# A helical minibinder for archaeal ribonuclease P protein component 1

The starting design was a 94-residue minibinder that laid two helices against archaeal ribonuclease P protein component 1, part of the enzyme that trims precursor tRNA.

Starting design: QEFEREFRLLQYAIRRLFVRAALKAGLLSNVKDYADKLDSLEDGDFAGLLELVRSVKKNDPALAKALKKFSSMYSRASKKITKMENYFKKKLNQ

Target: METMHMSWLARTLTVVGSPDPSLLGRSGVVVEESRNMLTIQNDAGQQRLAKNVIQFTIDGGEPIDGSQVCQRPEDRVQRKYRRN

Backbone model:
């Protein structure tokens, strides 16, 4: 999935799925990413979201399954799939 | 190809610096346009990346001021971009 290999920093994340219903609909600008966590900023402040418990969109794009992107961002944004 | 990988890592490092500086300064809405500009660069366009980094000082004094708190990282990234650009030019001349 091409979006899962892009940088998400500065783009708007929206939670569209989670087993924890209190997380659904949370939205904000991505300000930090680590292997297992995303941090978003919105009017309520900063919130840390565990990747493995959310499905989310970036700028309204196709949903990303957070459990499949538990990688350091340096490893995730390197595009290795386009070699022929 | 190793060039393309290095470009993406440097692009990510610059993006992270812009976001961190903007967050500290309350300028987060301003940094979205830089994210778009960064994503529009072709892989390996080190000259374009360097120009974007340098243009902040001229065109966005608020973000430039915020980036001064990260001056050592900003300087290291700029030097690395310049080295990669020179290396690419050298390879073309061989």
């Amino acid at each position: 999935m091409e979006t899962m290999h892009m940088s998400w920093l500065a783009r708007t994340l929206t939670v569209v799925g989670s087993p924890d219903p209190s997380l659904l609909g949370r939205s904000g600008v991505v300000v930090e990413e680590s292997r297992n966590m995303l941090t978003i900023q919105n009017d309520a402040g900063q919130q840390r979201l565990a990747k493995n418990v959310i499905q989310f969109t970036i700028d309204g794009g196709e949903p990303i399954d957070g459990s499949q992107v538990c990688q350091r961002p340096e490893d995730r944004v390197q595009r290795k799939y386009r070699r022929n | 190809q190793e060039f393309e990988r290095e470009f993406r890592l440097l692009q990510y490092a610059i993006r992270r610096l812009f976001v961190r500086a903007a967050l500290k300064a309350g300028l987060l809405s301003n940094v979205k346009d830089y994210a778009d500009k960064l994503d529009s660069l072709e892989d390996g366009d080190f000259a374009g990346l360097l120009e974007l980094v340098r243009s902040v000082k001229k065109n966005d004094p608020a973000l430039a001021k915020a980036l001064k708190k990260f001056s050592s990282m900003y300087s290291r990234a700029s030097k690395k971009i310049t080295k990669m650009e020179n290396y690419f030019k050298k390879k073309l001349n061989q």

On binder helix 1, R5, L9 and Y12 rested against the target helix spanning P73 to Q78, while Y12, R15, R16 and V19 surrounded the target's loop residue L9. Binder V19, V23's precursor L23 and L28 gathered around V31 on the target's strands. Helix 2 added salt bridges, from K32 to target D59 and from D36 and D39 to target R11.

All structures and binding effects here were computed and would need experiments to confirm them.

## 1. R20N+L28G

Predicted binding with R20N+L28G was greatly weakened relative to the starting design. Binder L28 had covered target V29, V31 and Q41, and glycine kept none of these contacts. N20 only grazed target V31, where R20 had no lasting partner. Lost hydrophobic packing was the likelier cause.

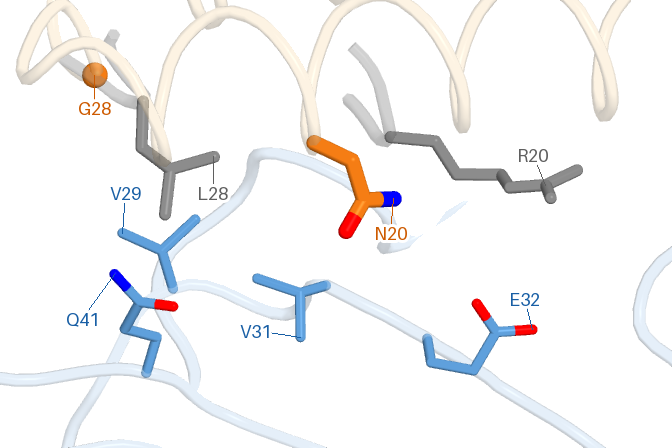
R20N and L28G near target V29, V31, E32 and Q41, with old side chains gray, new ones orange and target residues blue. Throughout, dashed lines are the polar contacts of just the one model drawn; a bond that most other predictions lack is treated as absent in the text.

## 2. L28M+V31Y

The L28M+V31Y variant lost much of its predicted affinity and could not be placed reliably on the target. Methionine may have fitted target V29 and V31 less well than leucine, or tyrosine may have crowded target A10, which binder V31 had only brushed.

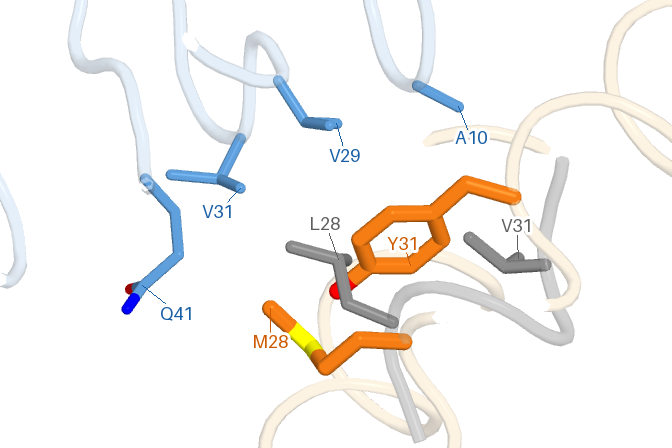
L28M and V31Y near target A10, V29, V31 and Q41.

## 3. Y12A+L28Y

Taken together, Y12A+L28Y appeared to strongly disfavor modelled binding, leaving no dependable bound arrangement. Alanine removed the ring that had lain against target L9, P73 and E74, while tyrosine put a larger group by the strands. Either could have unsettled the interface.

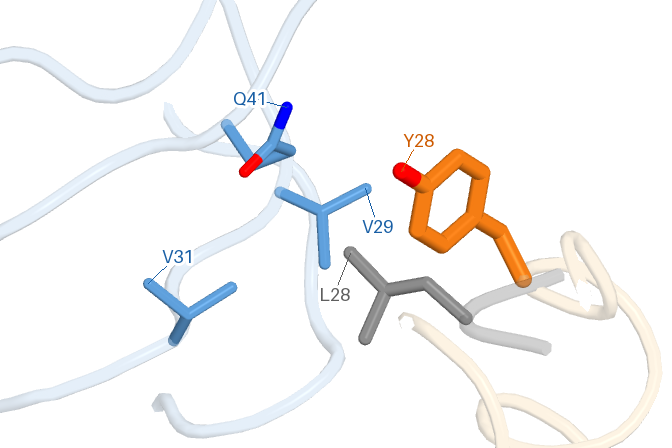
L28Y beside target V29, V31 and Q41.

## 4. R16H+K32A+A35D

R16H+K32A+A35D was predicted to make a far looser binder, and its placement became uncertain. The substitutions removed the charges that had paired with target E32 and D59 and put an acid near target L9, A10 and R11. Their separate effects could not be resolved.

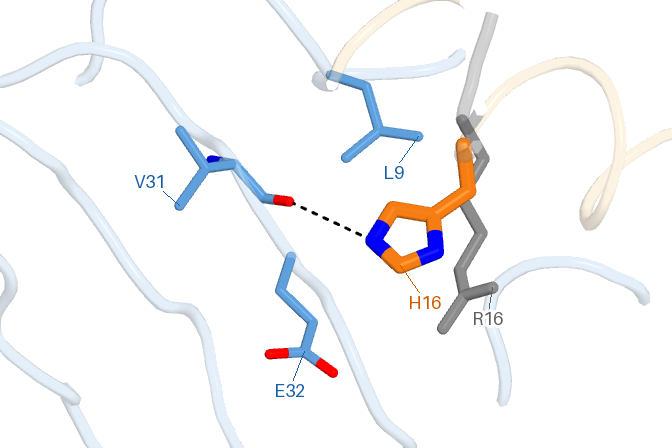
R16H near target L9, V31 and E32.

## 5. R8E+K32V+D39H

The computed estimate was that R8E+K32V+D39H weakened binding sharply. Binder E8 settled against target Q78, but V32 and H39 gave up the salt bridges to target D59 and R11 for glancing contacts. Those ion pairs probably outweighed the added packing.

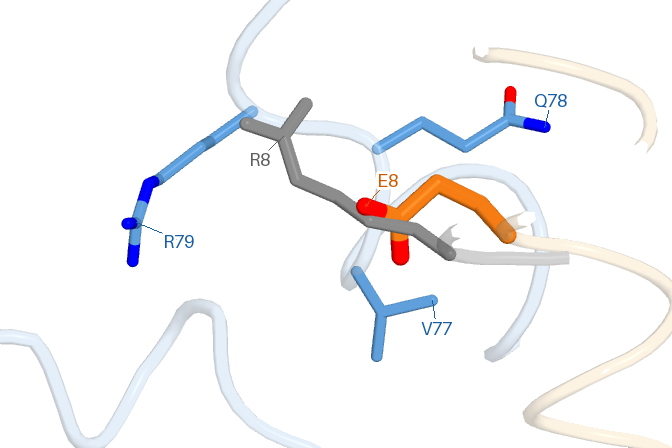
R8E beside target V77, Q78 and R79.

## 6. V19F+L28Y

With V19F+L28Y, modelled binding fell far below the current lead, still the starting design. Binder F19 reached target V29 and V30 but left target L9, while Y28 kept only target Q41. Two aromatic rings may have been too bulky to share this surface.

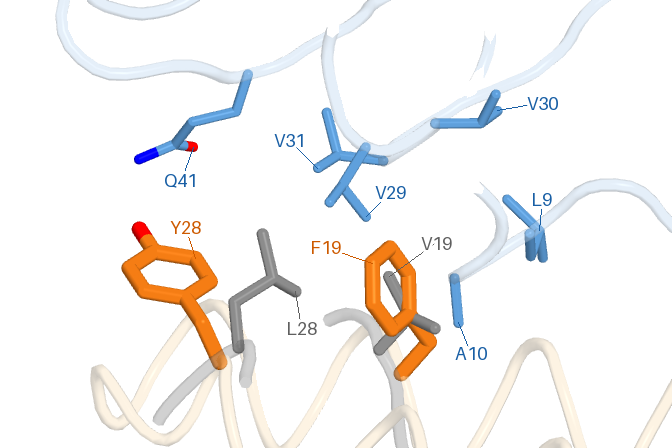
V19F and L28Y near target L9, A10, V29, V30, V31 and Q41.

## 7. R15H+L23F

The R15H+L23F variant lost predicted affinity. Binder H15 kept the hydrogen bonds to target S7 and the L9 backbone but no longer nestled against S7. F23 met target V31 and Q41 as leucine had, so the contacts explained little of the decline.

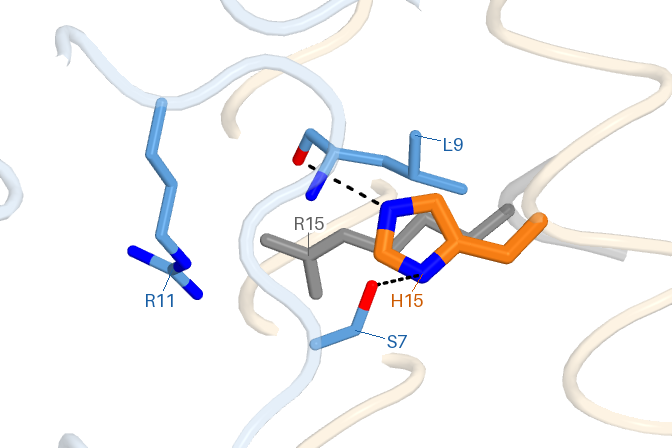
R15H beside target S7, L9 and R11.

## 8. R5D+R15Y

As a pair, R5D+R15Y appeared to disfavor computed binding. Binder D5 still touched target Q78, and Y15 lay against target S7 and L9 without arginine's hydrogen bonds. That loss may have outweighed gains elsewhere, including a salt bridge from binder R20 to target E32.

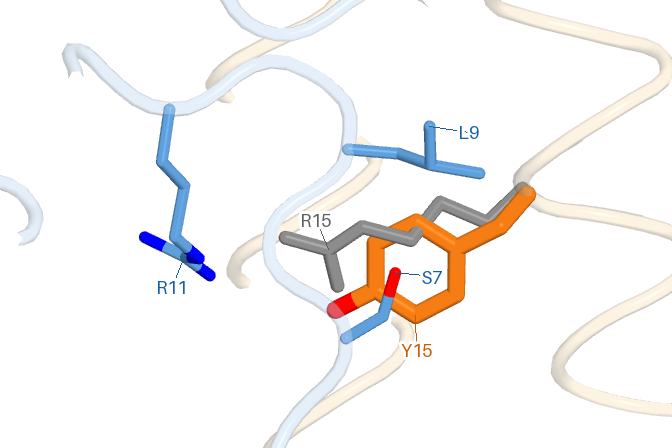
R15Y beside target S7, L9 and R11.

## 9. R8E+Y12F

R8E+Y12F left the binder neither tighter nor looser in the prediction and was not carried forward. Binder F12 preserved the packing on target L9, P73 and E74, suggesting that the hydroxyl was dispensable, while E8 stayed peripheral. Salt bridges formed elsewhere, but binder L28 lost target V29.

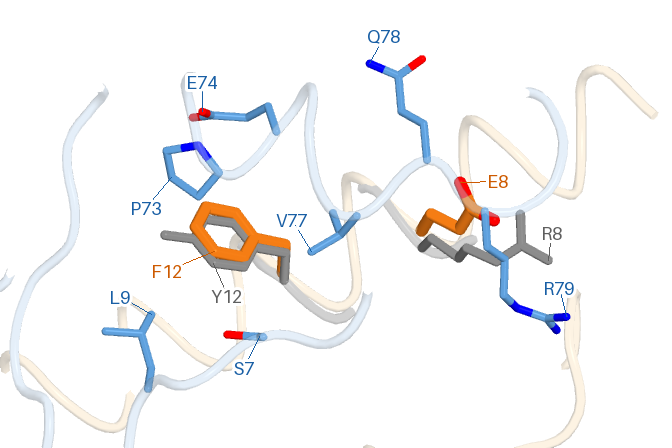
R8E and Y12F near target L9, P73, E74, V77 and Q78.

## 10. Y12F+V31E

Y12F+V31E was estimated to weaken binding greatly. Binder F12 lost target E74 this time, and E31 pressed against target A10, which valine had only skimmed. Since design 9 tolerated F12, placing a charge against the nonpolar alanine was the more plausible problem.

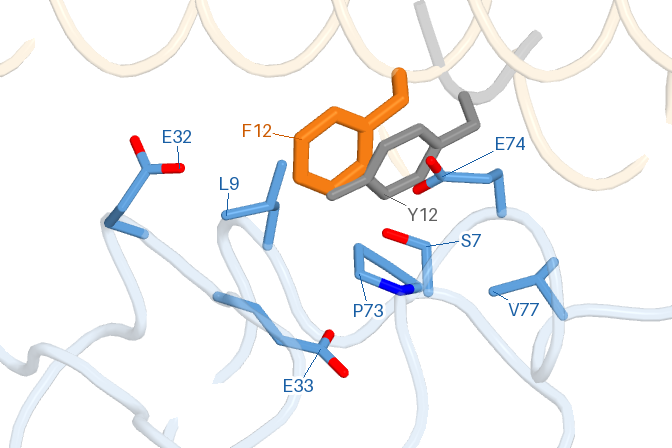
Y12F near target S7, L9, P73, E74 and V77.

## 11. R15Y+R20K

Modelled binding with R15Y+R20K was much weaker than in the current lead. Neither residue at binder position 20 held on to the target, and Y15 again lacked the hydrogen bonds to target S7 and L9. This hinted that the loop needed a well-placed donor as well as packing.

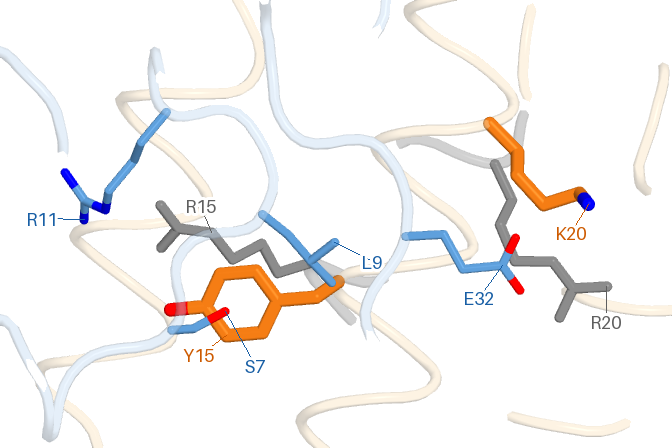
R15Y and R20K near target S7, L9, R11 and E32.

## 12. L9I+V19I+L28H

The L9I+V19I+L28H variant suffered a large loss of predicted affinity, and no trustworthy complex emerged. All three original side chains had packed against the target. Polar histidine may have suited target V29 and V31 poorly, though either isoleucine could also have spoiled the fit.

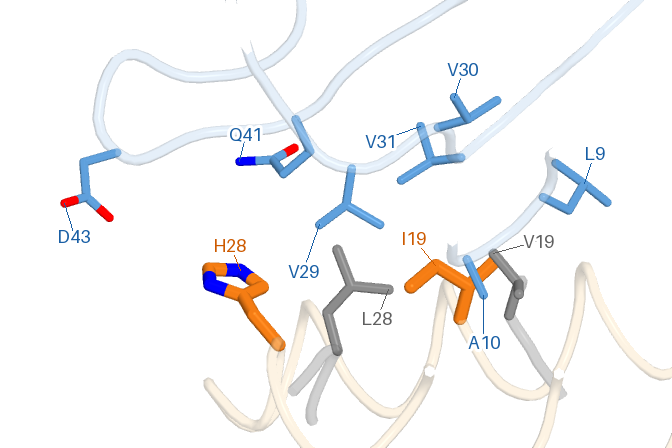
V19I and L28H near target L9, A10, V29, V31 and Q41.

## 13. R8A+G44N

Together, R8A+G44N appeared to favor modelled binding, and this design became the current lead. Binder R8 had only brushed target V77 and Q78, whereas A8 packed against target Y81. Binder E4 and D43 also met that ring, D43 with a hydrogen bond. Removing the long arginine may have made room for it, although N44, which had no stable target contact, could have helped by shaping the binder's loop.

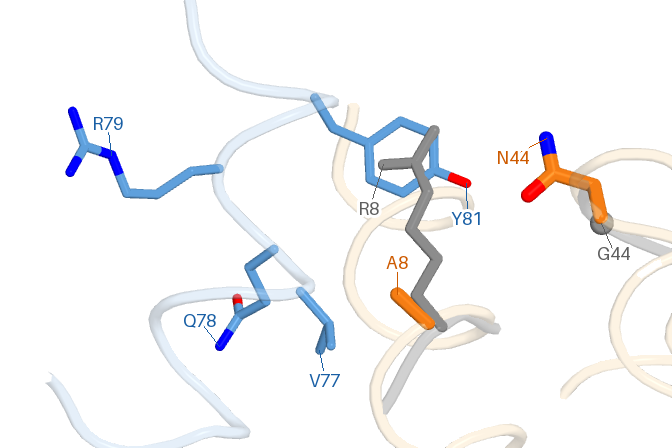
R8A and G44N with target V77, Q78, R79 and Y81.

## 14. R15K+L23V

R15K+L23V was predicted to make a tighter binder, and both substitutions were kept. Binder K15 retained the hydrogen bonds to the backbone of target S7 and L9, as suited an ammonium group facing carbonyls, despite the nearby positive charge of target R11. The smaller V23 held target V31 but released Q41. Binder V19 and D36 also lost contacts, so the gain had no evident structural explanation.

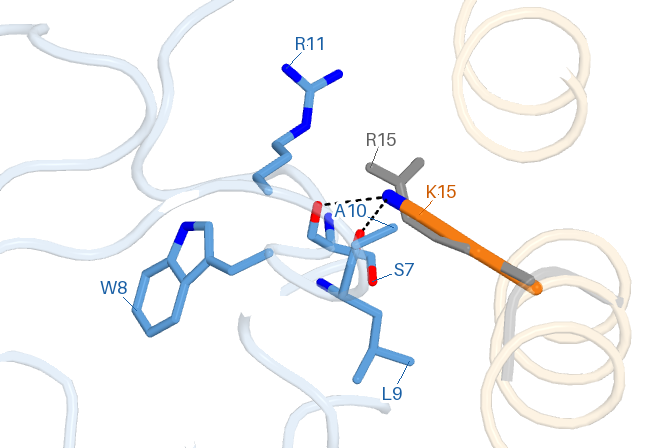
R15K beside target S7, W8, L9, A10 and R11.

## 15. Q11R+A13L+D43E

The computed estimate was that Q11R+A13L+D43E strengthened binding, making this the current lead. None of the three positions had held a steady target contact in the preceding lead. Now binder R11 lay against target M6, and E43 formed a salt bridge with target K80 while hydrogen-bonding to and packing on Y81. Glutamate's extra reach plausibly helped. Binder L13 stayed off the interface, and R16 switched its salt bridge from target E32 to E74.

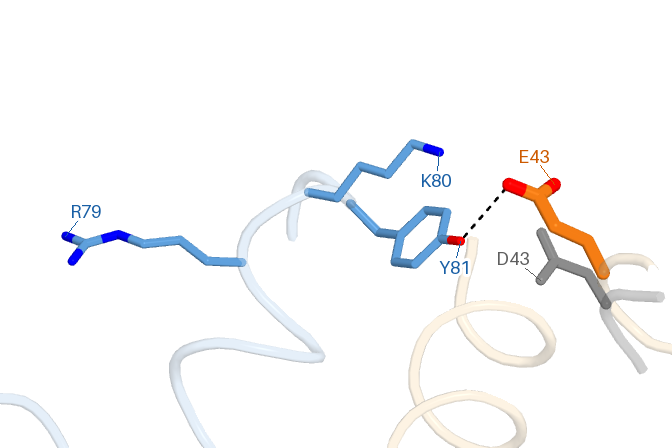
D43E beside target R79, K80 and Y81.

## 16. L9F+K32E

Predicted binding with L9F+K32E was essentially unchanged, and the pair was not kept. Binder F9 covered target E74 and Q78 as leucine had. K32 had already lost its salt bridge in the current lead, perhaps making the charge reversal tolerable. Binder R16 and E43 lost polar contacts without an apparent net cost.

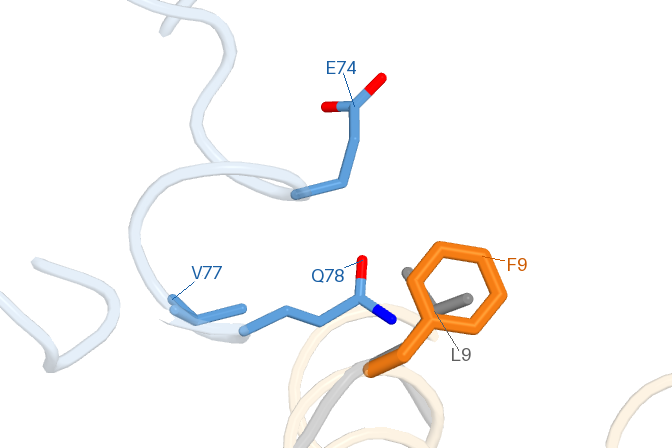
L9F beside target E74, V77 and Q78.

## 17. L28W+E43W

The L28W+E43W variant gave up predicted affinity. Binder W28 still covered target V29, V31 and Q41, but W43 lost glutamate's hold on target K80 and Y81. The loop substitution therefore seemed the likelier cause.

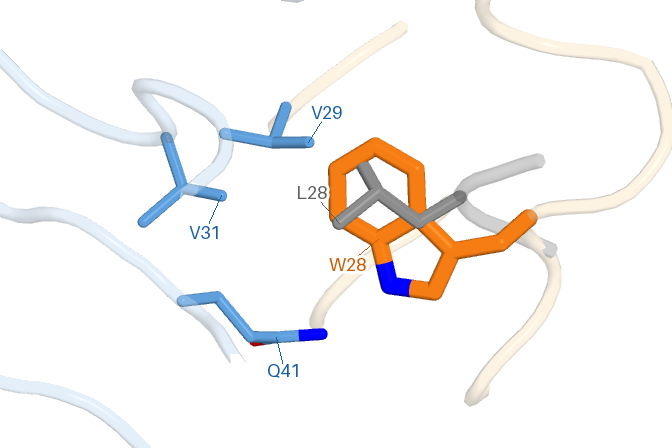
L28W beside target V29, V31 and Q41.

## 18. Q1E+R5D+K15F

In combination, Q1E+R5D+K15F appeared to strongly disfavor computed binding. Binder F15 could not donate lysine's hydrogen bonds to the target loop. D5 bonded to the backbone of target R79 and K80 but lost arginine's contacts with Y81, R82 and R83, and E1 lost glutamine's light touch there. Binder E4 and E43 also lost contacts, suggesting damage at both target loops.

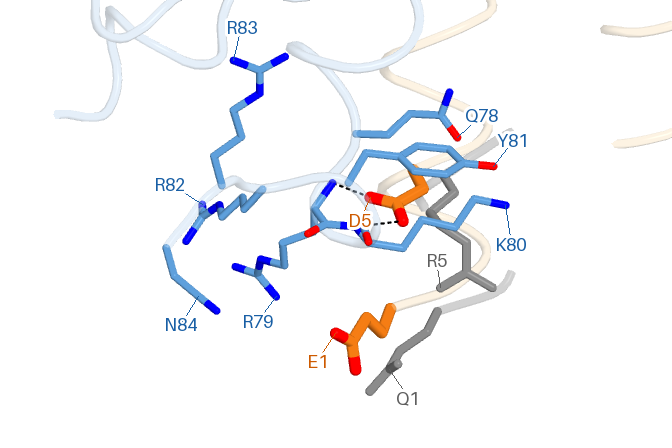
Q1E and R5D near target Q78 through N84.

## 19. L9T+L28R

L9T+L28R was expected to give a looser binder than the current lead. Binder T9 traded packing on target E74 and Q78 for a hydrogen bond to Q78. R28 left target V29, V31 and Q41 and only grazed target D43. The polar replacements apparently could not repay the lost packing.

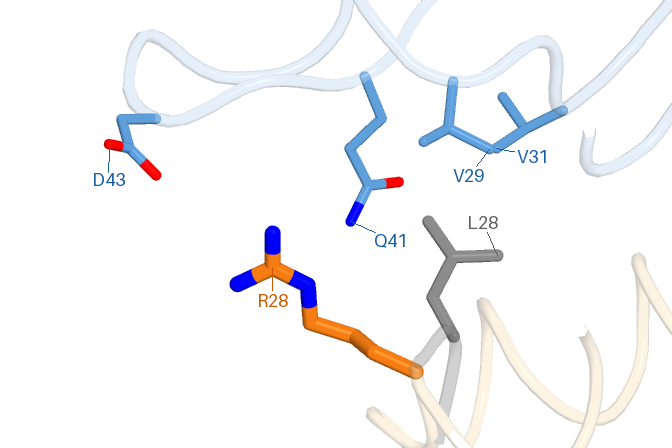
L28R near target V29, V31, Q41 and D43.

## What the predictions favored

Design 15 was the best overall, with a confidently modelled interface and far better predicted binding than the start. It carried R8A+Q11R+A13L+R15K+L23V+D43E+G44N.

Final design: QEFEREFALLRYLIKRLFVRAAVKAGLLSNVKDYADKLDSLEENDFAGLLELVRSVKKNDPALAKALKKFSSMYSRASKKITKMENYFKKKLNQ

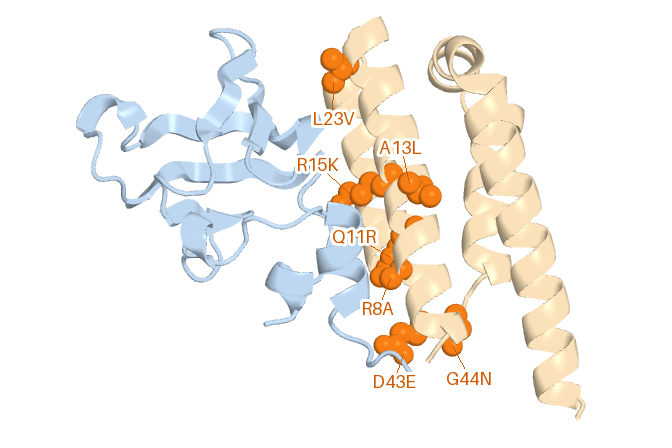
The final complex, with the target pale blue, the binder pale orange and side chains that differ from the start as orange spheres.

Because substitutions always came in groups, preferences at single positions remained inferences. The predictions favored compact nonpolar side chains at binder positions 19, 23 and 28 around target V31, an aromatic ring at 12 against target L9 and P73, and a hydrophobic residue at 9 along the target helix.

Around that core, they favored a flexible hydrogen-bond donor such as lysine at binder position 15, arginine at 11 against target M6, and an acid at 39 for target R11. Near target K80 and Y81, they favored binder E4 and R5, a small residue at 8 and glutamate at 43.

The changes to avoid were those seen only in designs with weaker predicted binding, notably replacing binder L28, putting rings at 15, 19 or 23, removing the ring at 12, placing an acid at 5 or 31, and removing the acid at 39 or 43.